Changing a minibinder against an actinomycete AAA domain-containing protein

The starting design is a 63-residue minibinder with three helices. It rests its second helix and the flanking loops against the target, an AAA domain-containing protein from Actinomycetes, while its first and third helices add contacts of their own. Every structure and binding outcome here comes from computation, and none has been measured.

Target sequence, possibly one domain of the protein: MHLVVVHGPPAVGKMAVGRALSQLTGYPLFHNHMAIEPLLGVFDFGTEPFQRLVRLIRRSVLAEAVGSGLPGLVITYVMDFDDPGDAAFLEDVIAPVTEAGGPVDHLELVAGLDVRLAREGTPLRVAEKRSKRDVAAARALLHRLDGRRLNSEGDFPFTGRHLVVDNSRLSPEAVASRVVDEWGLTAPR

Starting binder: MSKREQELLDYAREKFKEAGFYAPVEEIYEMTPKQLAKALRSVKNMDPEEKKRLIEEAEKLAQ

Backbone model:
Amino acid sequence: MHLVVVHGPPAVGKMAVGRALSQLTGYPLFHNHMAIEPLLGVFDFGTEPFQRLVRLIRRSVLAEAVGSGLPGLVITYVMDFDDPGDAAFLEDVIAPVTEAGGPVDHLELVAGLDVRLAREGTPLRVAEKRSKRDVAAARALLHRLDGRRLNSEGDFPFTGRHLVVDNSRLSPEAVASRVVDEWGLTAPR
Amino acid sequence: MSKREQELLDYAREKFKEAGFYAPVEEIYEMTPKQLAKALRSVKNMDPEEKKRLIEEAEKLAQ
């Protein structure tokens, strides 16, 4: 199974690009909200049982995707590249794919804080996450995280193909088309 | 919320992350003060005095 990991800071357009890539390749999109939303009626956000279950759901979906023979899958991830624990978390979640010998490729999206702040307030972005319905809180989050290295900046710790795209002036569809062309993706293989 | 208060919450978020219950950075920073206080109460691998102090600070700011 081919795994595509879409990296980048909050509001960089990971979900929109992931959807466009899903449409071009036929790979399902499994974004991080899909693991979070089912739990919020039962467990408080951020508590140990919540986070244990989010990790379990993410890993289990990837294991079943491999075991059932899906040709590919697109996932999203926000990573602090100065935190080895964030890299270790991703490695644990994707282990079902790598242990089966499946290729893992990484698309990294880059956009400045001003672009991401403008995107955070859009109706589509507000509708995407239950936790993002407070626009002021979502904007404050972007400022709090801006001091962290949420893009690789030339120091990328994973093997596999790595494509960095500044999408400040590109549509999600244009980004996805470039990825398909660059990696020779055609559905199904 | 003041800059100092925000810095205290961010310190508590970092201590929660360091306690070995691992979540991606976005999820840690999305927690409200109320959510962070509840999350800290669930942690077992943290110095009890530091945990108590951080919970008290988060609860104070949740009001």

Binder Tyr29 lies against target Arg144, Leu145 and Arg148, and binder Glu30 and Met31 meet target Phe45. Salt bridges join binder Lys17 to target Asp83 and Asp86, and binder Lys38 to target Asp44. Below, residues belong to the binder unless marked as the target's.

Is binding gained or reduced with p.Phe21Asn/p.Tyr22Phe?

Prediction: Gained, and this mutant becomes the running best. In the loop before helix 2, Phe21 touched target Glu48, Gln51 and Arg52; Asn21 keeps only the glutamine contact. Residue 22 leaves target Gly85 and grazes target Gln51, Arg55 and Phe89. A small amide may suit the polar patch better than a ring, but neither change is tested alone.

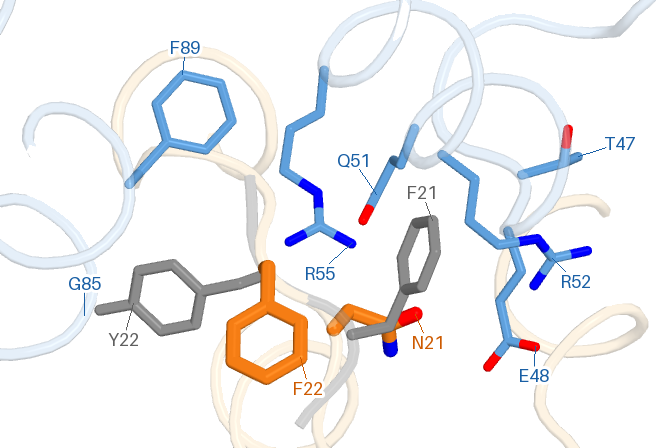
The changes p.Phe21Asn/p.Tyr22Phe near target Glu48, Gln51 and Phe89, with old side chains gray, new ones orange and target residues blue. Only one of the repeated predictions is pictured each time, with dashes for its possible hydrogen bonds; the discussion ignores those that don't recur across predictions.

Should I expect p.Lys17His/p.Glu27Met/p.Ser42Leu/p.Val43Asn to leave binding intact, or alter it?

Prediction: Alter it, much for the worse. The mutant cannot be placed reliably on the target. Lys17 had paired with target Asp83 and Asp86, Glu27 had touched target Phe45, and Ser42 had hydrogen-bonded to the backbone of target Glu48. Losing the lysine's charge or crowding the serine's site could contribute.

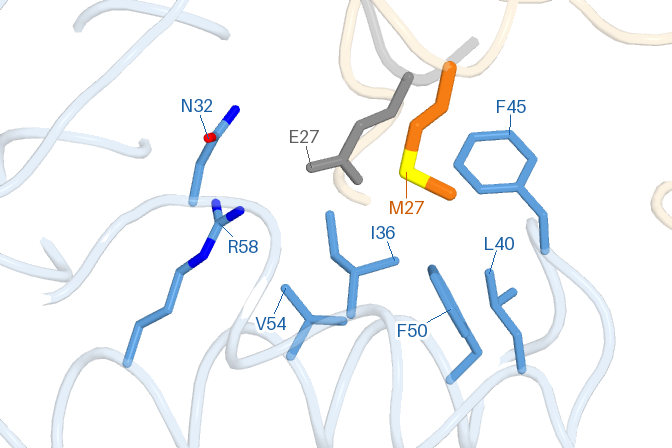
The change p.Glu27Met near target Ile36, Phe45 and Arg58.

Is this binder improved by p.Phe16Gln/p.Val43Leu?

Prediction: It appears not; binding worsens sharply. Phe16, in helix 1, rested on target Gln51, while loop residue Val43 hardly reached target Glu48. No dependable pose emerges, and those modest contacts do not explain so large a loss.

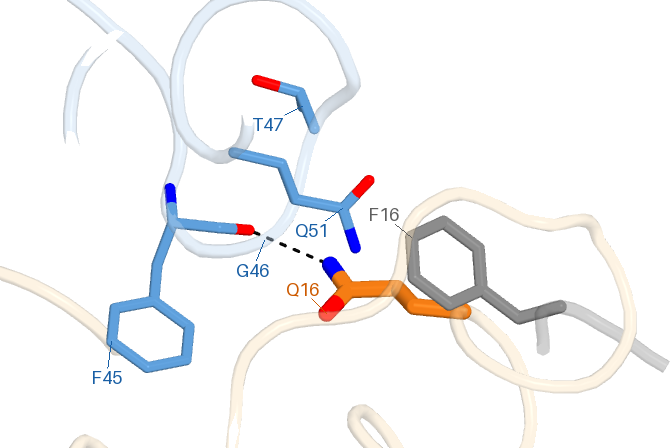
The change p.Phe16Gln near target Gly46 and Gln51.

Does p.Phe22Tyr/p.Ala23Glu/p.Val25Lys/p.Glu27Met make the association less stable?

Prediction: Yes, far less stable, leaving the binder's placement uncertain. Ala23 had touched target Gln51, and Val25, at the start of helix 2, sat among target Asp80, Asp83, Asp86 and Arg148. Long charged side chains may not fit these sites, though the four effects cannot be separated.

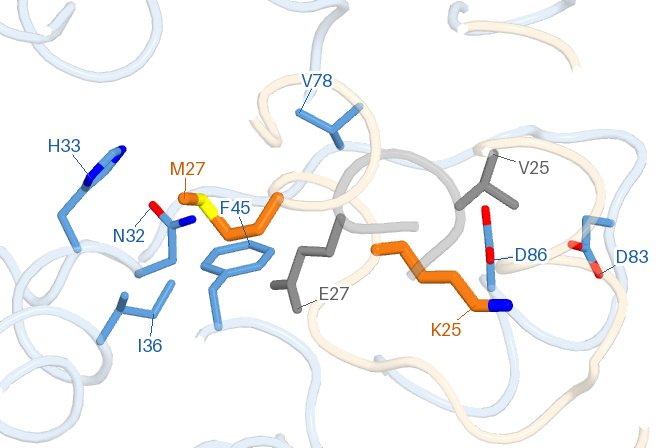
The changes p.Val25Lys/p.Glu27Met near target Phe45, Asp83 and Asp86.

Is it correct to say that p.Phe22Gln/p.Tyr29Arg/p.Lys38Gln/p.Val43Leu outperforms the running best?

Prediction: No; it underperforms badly, with no trustworthy pose. Tyr29 had hydrogen-bonded to target Arg144 and Arg148, which could repel an arginine in its place. Gln38, in helix 3, also lacks the charge that paired with target Asp44.

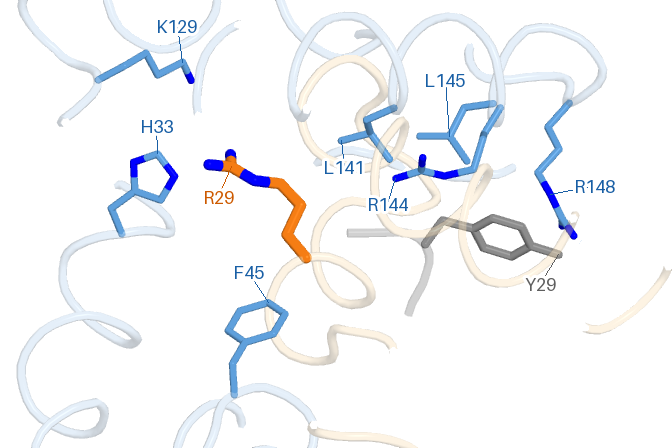
The change p.Tyr29Arg, laid onto the earlier design's pose, near target Arg144, Leu145 and Arg148.

Does binding survive p.Gln6Arg intact?

Prediction: Yes, intact. Neither side chain makes a lasting target contact from this helix 1 position, which probably explains the indifference. The running best stays as it is.

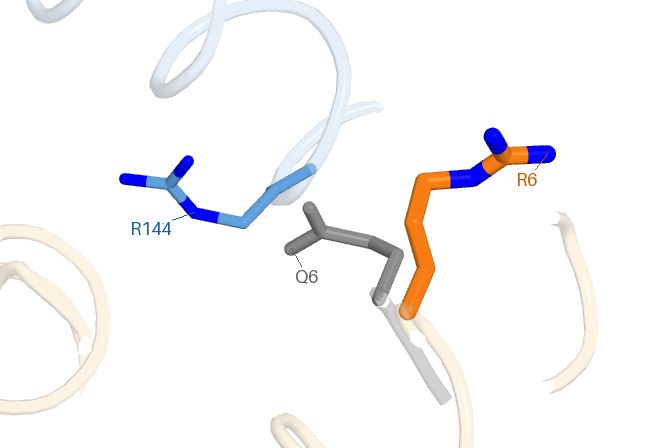
The change p.Gln6Arg with target Arg144.

Is binding gained or reduced with p.Glu30Trp?

Prediction: Reduced. At the end of helix 2, tryptophan touches target Phe45 and Leu141 as glutamate did. However, Val25 loses target Asp83, and Ser42 loses target Thr47 and its hydrogen bond to target Glu48. The bulky ring may nudge the rest of the binder out of place.

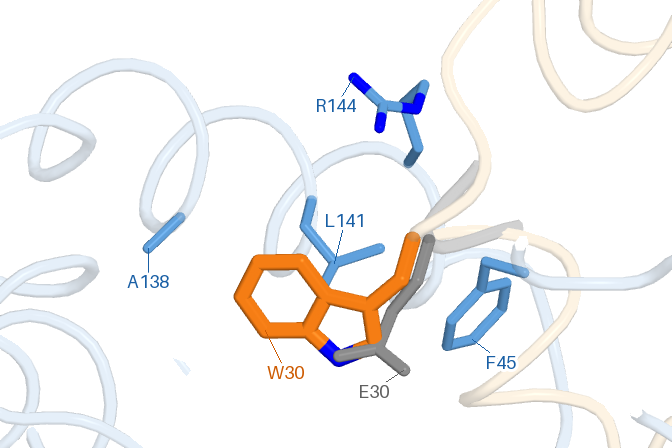
The change p.Glu30Trp near target Phe45 and Leu141.

Should I expect p.Glu30Met to leave binding intact, or alter it?

Prediction: Leave it intact. Methionine keeps the same hydrophobic partners, target Phe45 and Leu141, and its flexible chain presumably fits more easily than tryptophan. The mutant is not adopted.

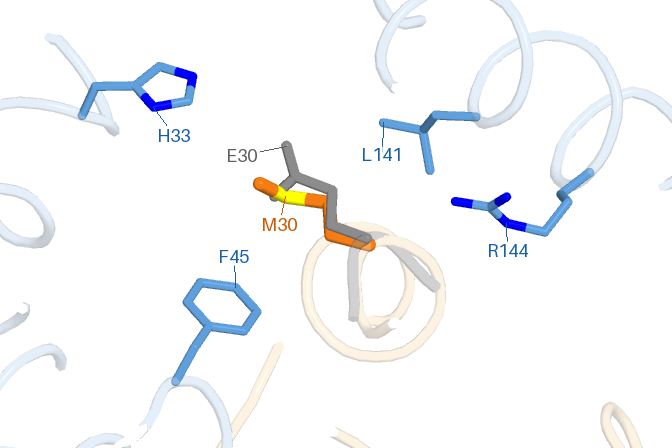
The change p.Glu30Met near target Phe45 and Leu141.

Is this binder improved by p.Pro24Asn/p.Glu30Gln?

Prediction: It appears not; binding worsens. Residue 24 keeps target Tyr77 but loses target Phe89, residue 30 loses target Phe45, and Val25's backbone no longer bonds to target Asp86. Polar amides may be poor partners for these rings, and proline may have braced the loop.

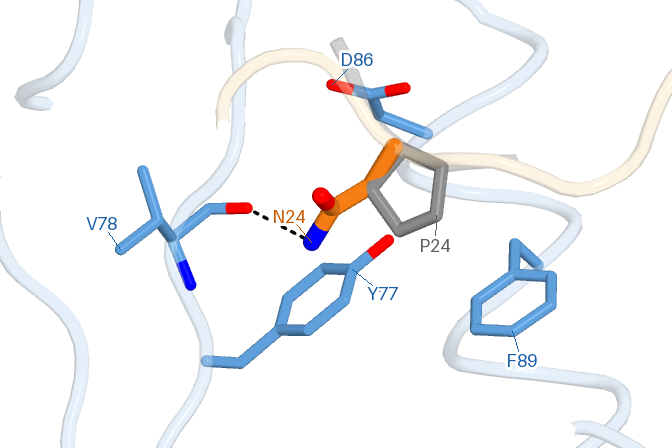
The change p.Pro24Asn near target Tyr77 and Phe89.

Does p.Val25Thr make the association less stable?

Prediction: No, it becomes more stable, and the change is kept. Valine's side chain could only lean against target Asp83 and Asp86. Threonine hydrogen-bonds to both while retaining the backbone bond to the latter. A hydroxyl on a side chain of similar size seems well matched to this acidic patch.

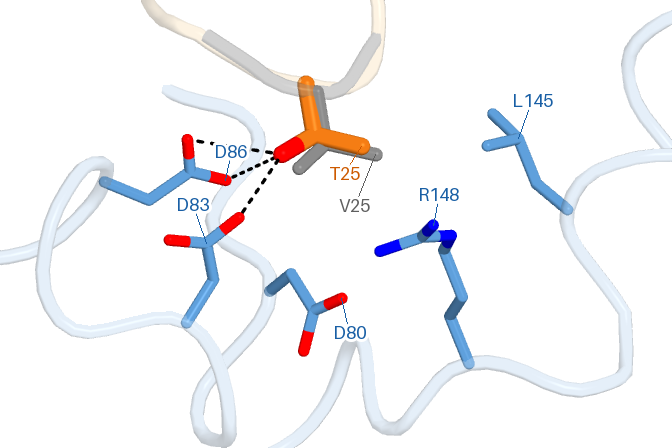
The change p.Val25Thr near target Asp80, Asp83 and Asp86.

Is it correct to say that p.Ala23Ile/p.Glu30Met outperforms the running best?

Prediction: Yes; it does, and both changes carry forward. Residue 23 moves from target Phe89 to target Gln51, while residue 30 keeps its partners. Along helix 1, Glu5 and Asp10 gain salt bridges to target Arg144 and Arg148, as Glu14 and Lys17 each lose one. Met30 alone was neutral earlier, which hints at a role for Ile23, although the background now differs.

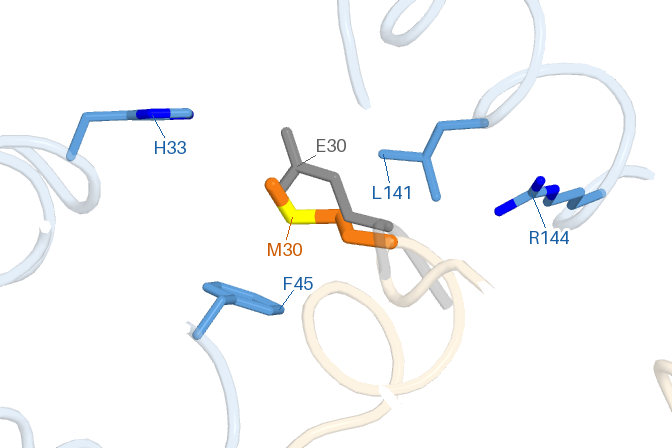
The change p.Glu30Met near target His33, Phe45 and Leu141.

Does binding survive p.Phe22Tyr/p.Val43Thr intact?

Prediction: Yes, intact, and the running best stands. Tyr22 keeps the ring's contacts with target Gly85, Asp86 and Phe89 and adds hydrogen bonds to target Asp83 and Asp86. Glu26 loses one to target Asn32, and residue 43 still only grazes target Glu48. The new bonds may merely repay the cost of shedding water.

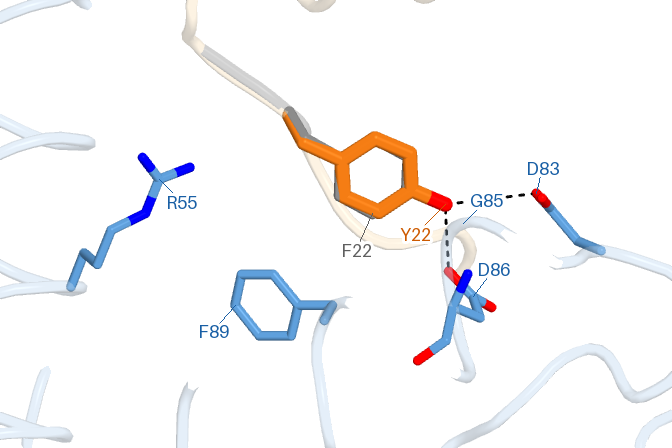
The change p.Phe22Tyr near target Asp83, Asp86 and Phe89.

Is binding gained or reduced with p.Ile23His/p.Met30Ile?

Prediction: Greatly reduced. The binder shifts, with residue 23 leaving target Gln51 for target Gly85, Asp86 and Phe89. Ile30 holds target Phe45 but loses target Leu141. Histidine's new hydrogen bonds may draw the loop away, and isoleucine may lack methionine's reach.

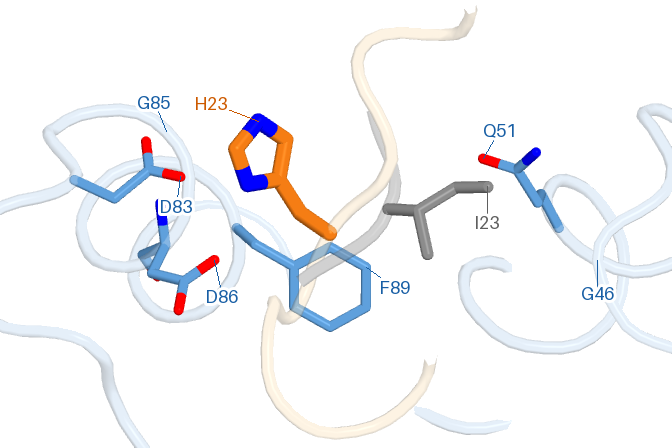
The change p.Ile23His near target Gln51, Asp86 and Phe89.

Should I expect p.Gln6Arg/p.Phe16Met/p.Met31Leu/p.Val43Thr to leave binding intact, or alter it?

Prediction: Alter it for the better, giving a new running best. Gln6 only brushed target Arg148; Arg6 hydrogen-bonds to the backbone of target Arg144 despite the positive charge nearby. Leu31 keeps methionine's contact with target Phe45, and residues 16 and 43 still make little or no contact. Asn21 and Ile23 gain target Gly46, so the benefit may be partly indirect, and no single change can claim it.

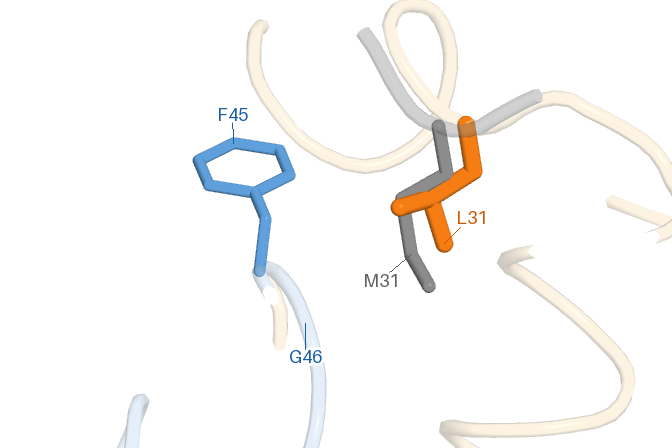
The change p.Met31Leu near target Phe45 and Gly46.

Is this binder improved by p.Phe22Tyr/p.Tyr29Trp?

Prediction: It appears not; binding worsens. Tyr22 again bonds to target Asp83 and Asp86, though Thr25 loses its bond to the former. Trp29 lies against target Pro10, Leu141 and Leu145, giving up tyrosine's bonds to target Arg144 and Arg148. Since Tyr22 was tolerated in an earlier pair, Trp29 is the likelier cause.

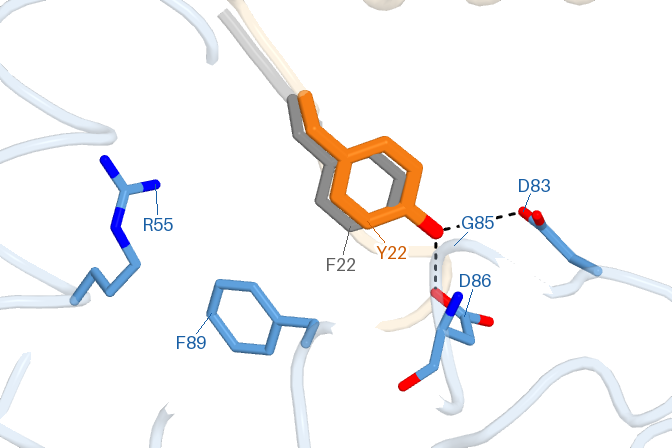
The change p.Phe22Tyr near target Asp83, Gly85 and Asp86.

Does p.Asp10Leu/p.Asn21Pro/p.Thr25Glu/p.Glu27Arg make the association less stable?

Prediction: Yes, far less stable, with no reliable placement. Asp10 had paired with target Arg148, while Asn21 and Glu27 had hydrogen-bonded to target Gly46 and Gln51, respectively. Glu25 would also put negative charge beside the target aspartates that accepted threonine's bonds. Any of these changes could contribute.

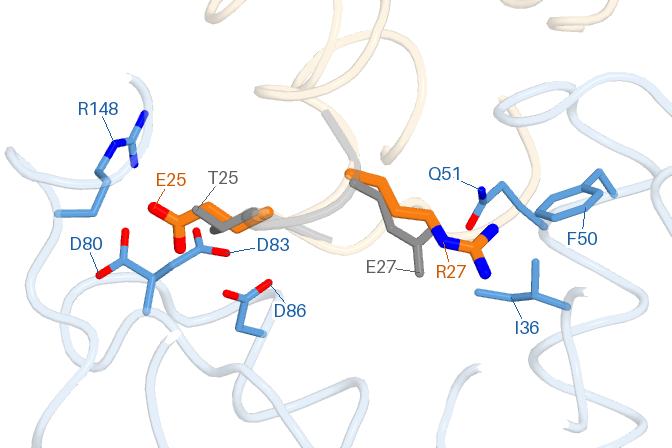
The changes p.Thr25Glu/p.Glu27Arg, laid onto the earlier design's pose, near target Gln51, Asp83 and Asp86.

The best design overall carries p.Gln6Arg/p.Phe16Met/p.Phe21Asn/p.Tyr22Phe/p.Ala23Ile/p.Val25Thr/p.Glu30Met/p.Met31Leu/p.Val43Thr. It is predicted to bind far better than the start, through a confidently modelled interface.

Final binder: MSKRERELLDYAREKMKEAGNFIPTEEIYMLTPKQLAKALRSTKNMDPEEKKRLIEEAEKLAQ

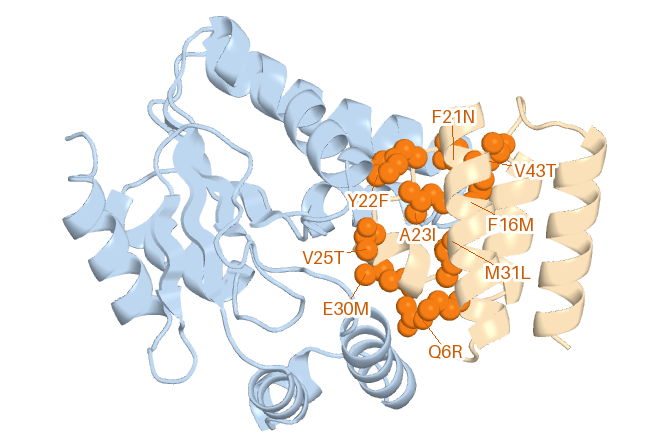
The whole final complex, target pale blue and binder pale orange, with side chains that differ from the start as orange spheres.

The predictions favor an interface carried by helix 2 and its flanking loops. The clearest preference is a small hydrogen-bond donor, Thr25, facing target Asp83 and Asp86. They also favor Tyr29 against target Arg144 and Arg148, and a flexible residue 30 that spans target Phe45 and Leu141. Grouped changes suggest a small polar residue at 21, an aromatic ring at 22 and aliphatic side chains at 23 and 31. The best design also retains Asp10 and Lys38 opposite target Arg148 and Asp44.

The predictions disfavor tryptophan at 30. Less certainly, because these changes came in groups, they warn against long charged side chains at 25, histidine at 23, and replacing Pro24 or Tyr29.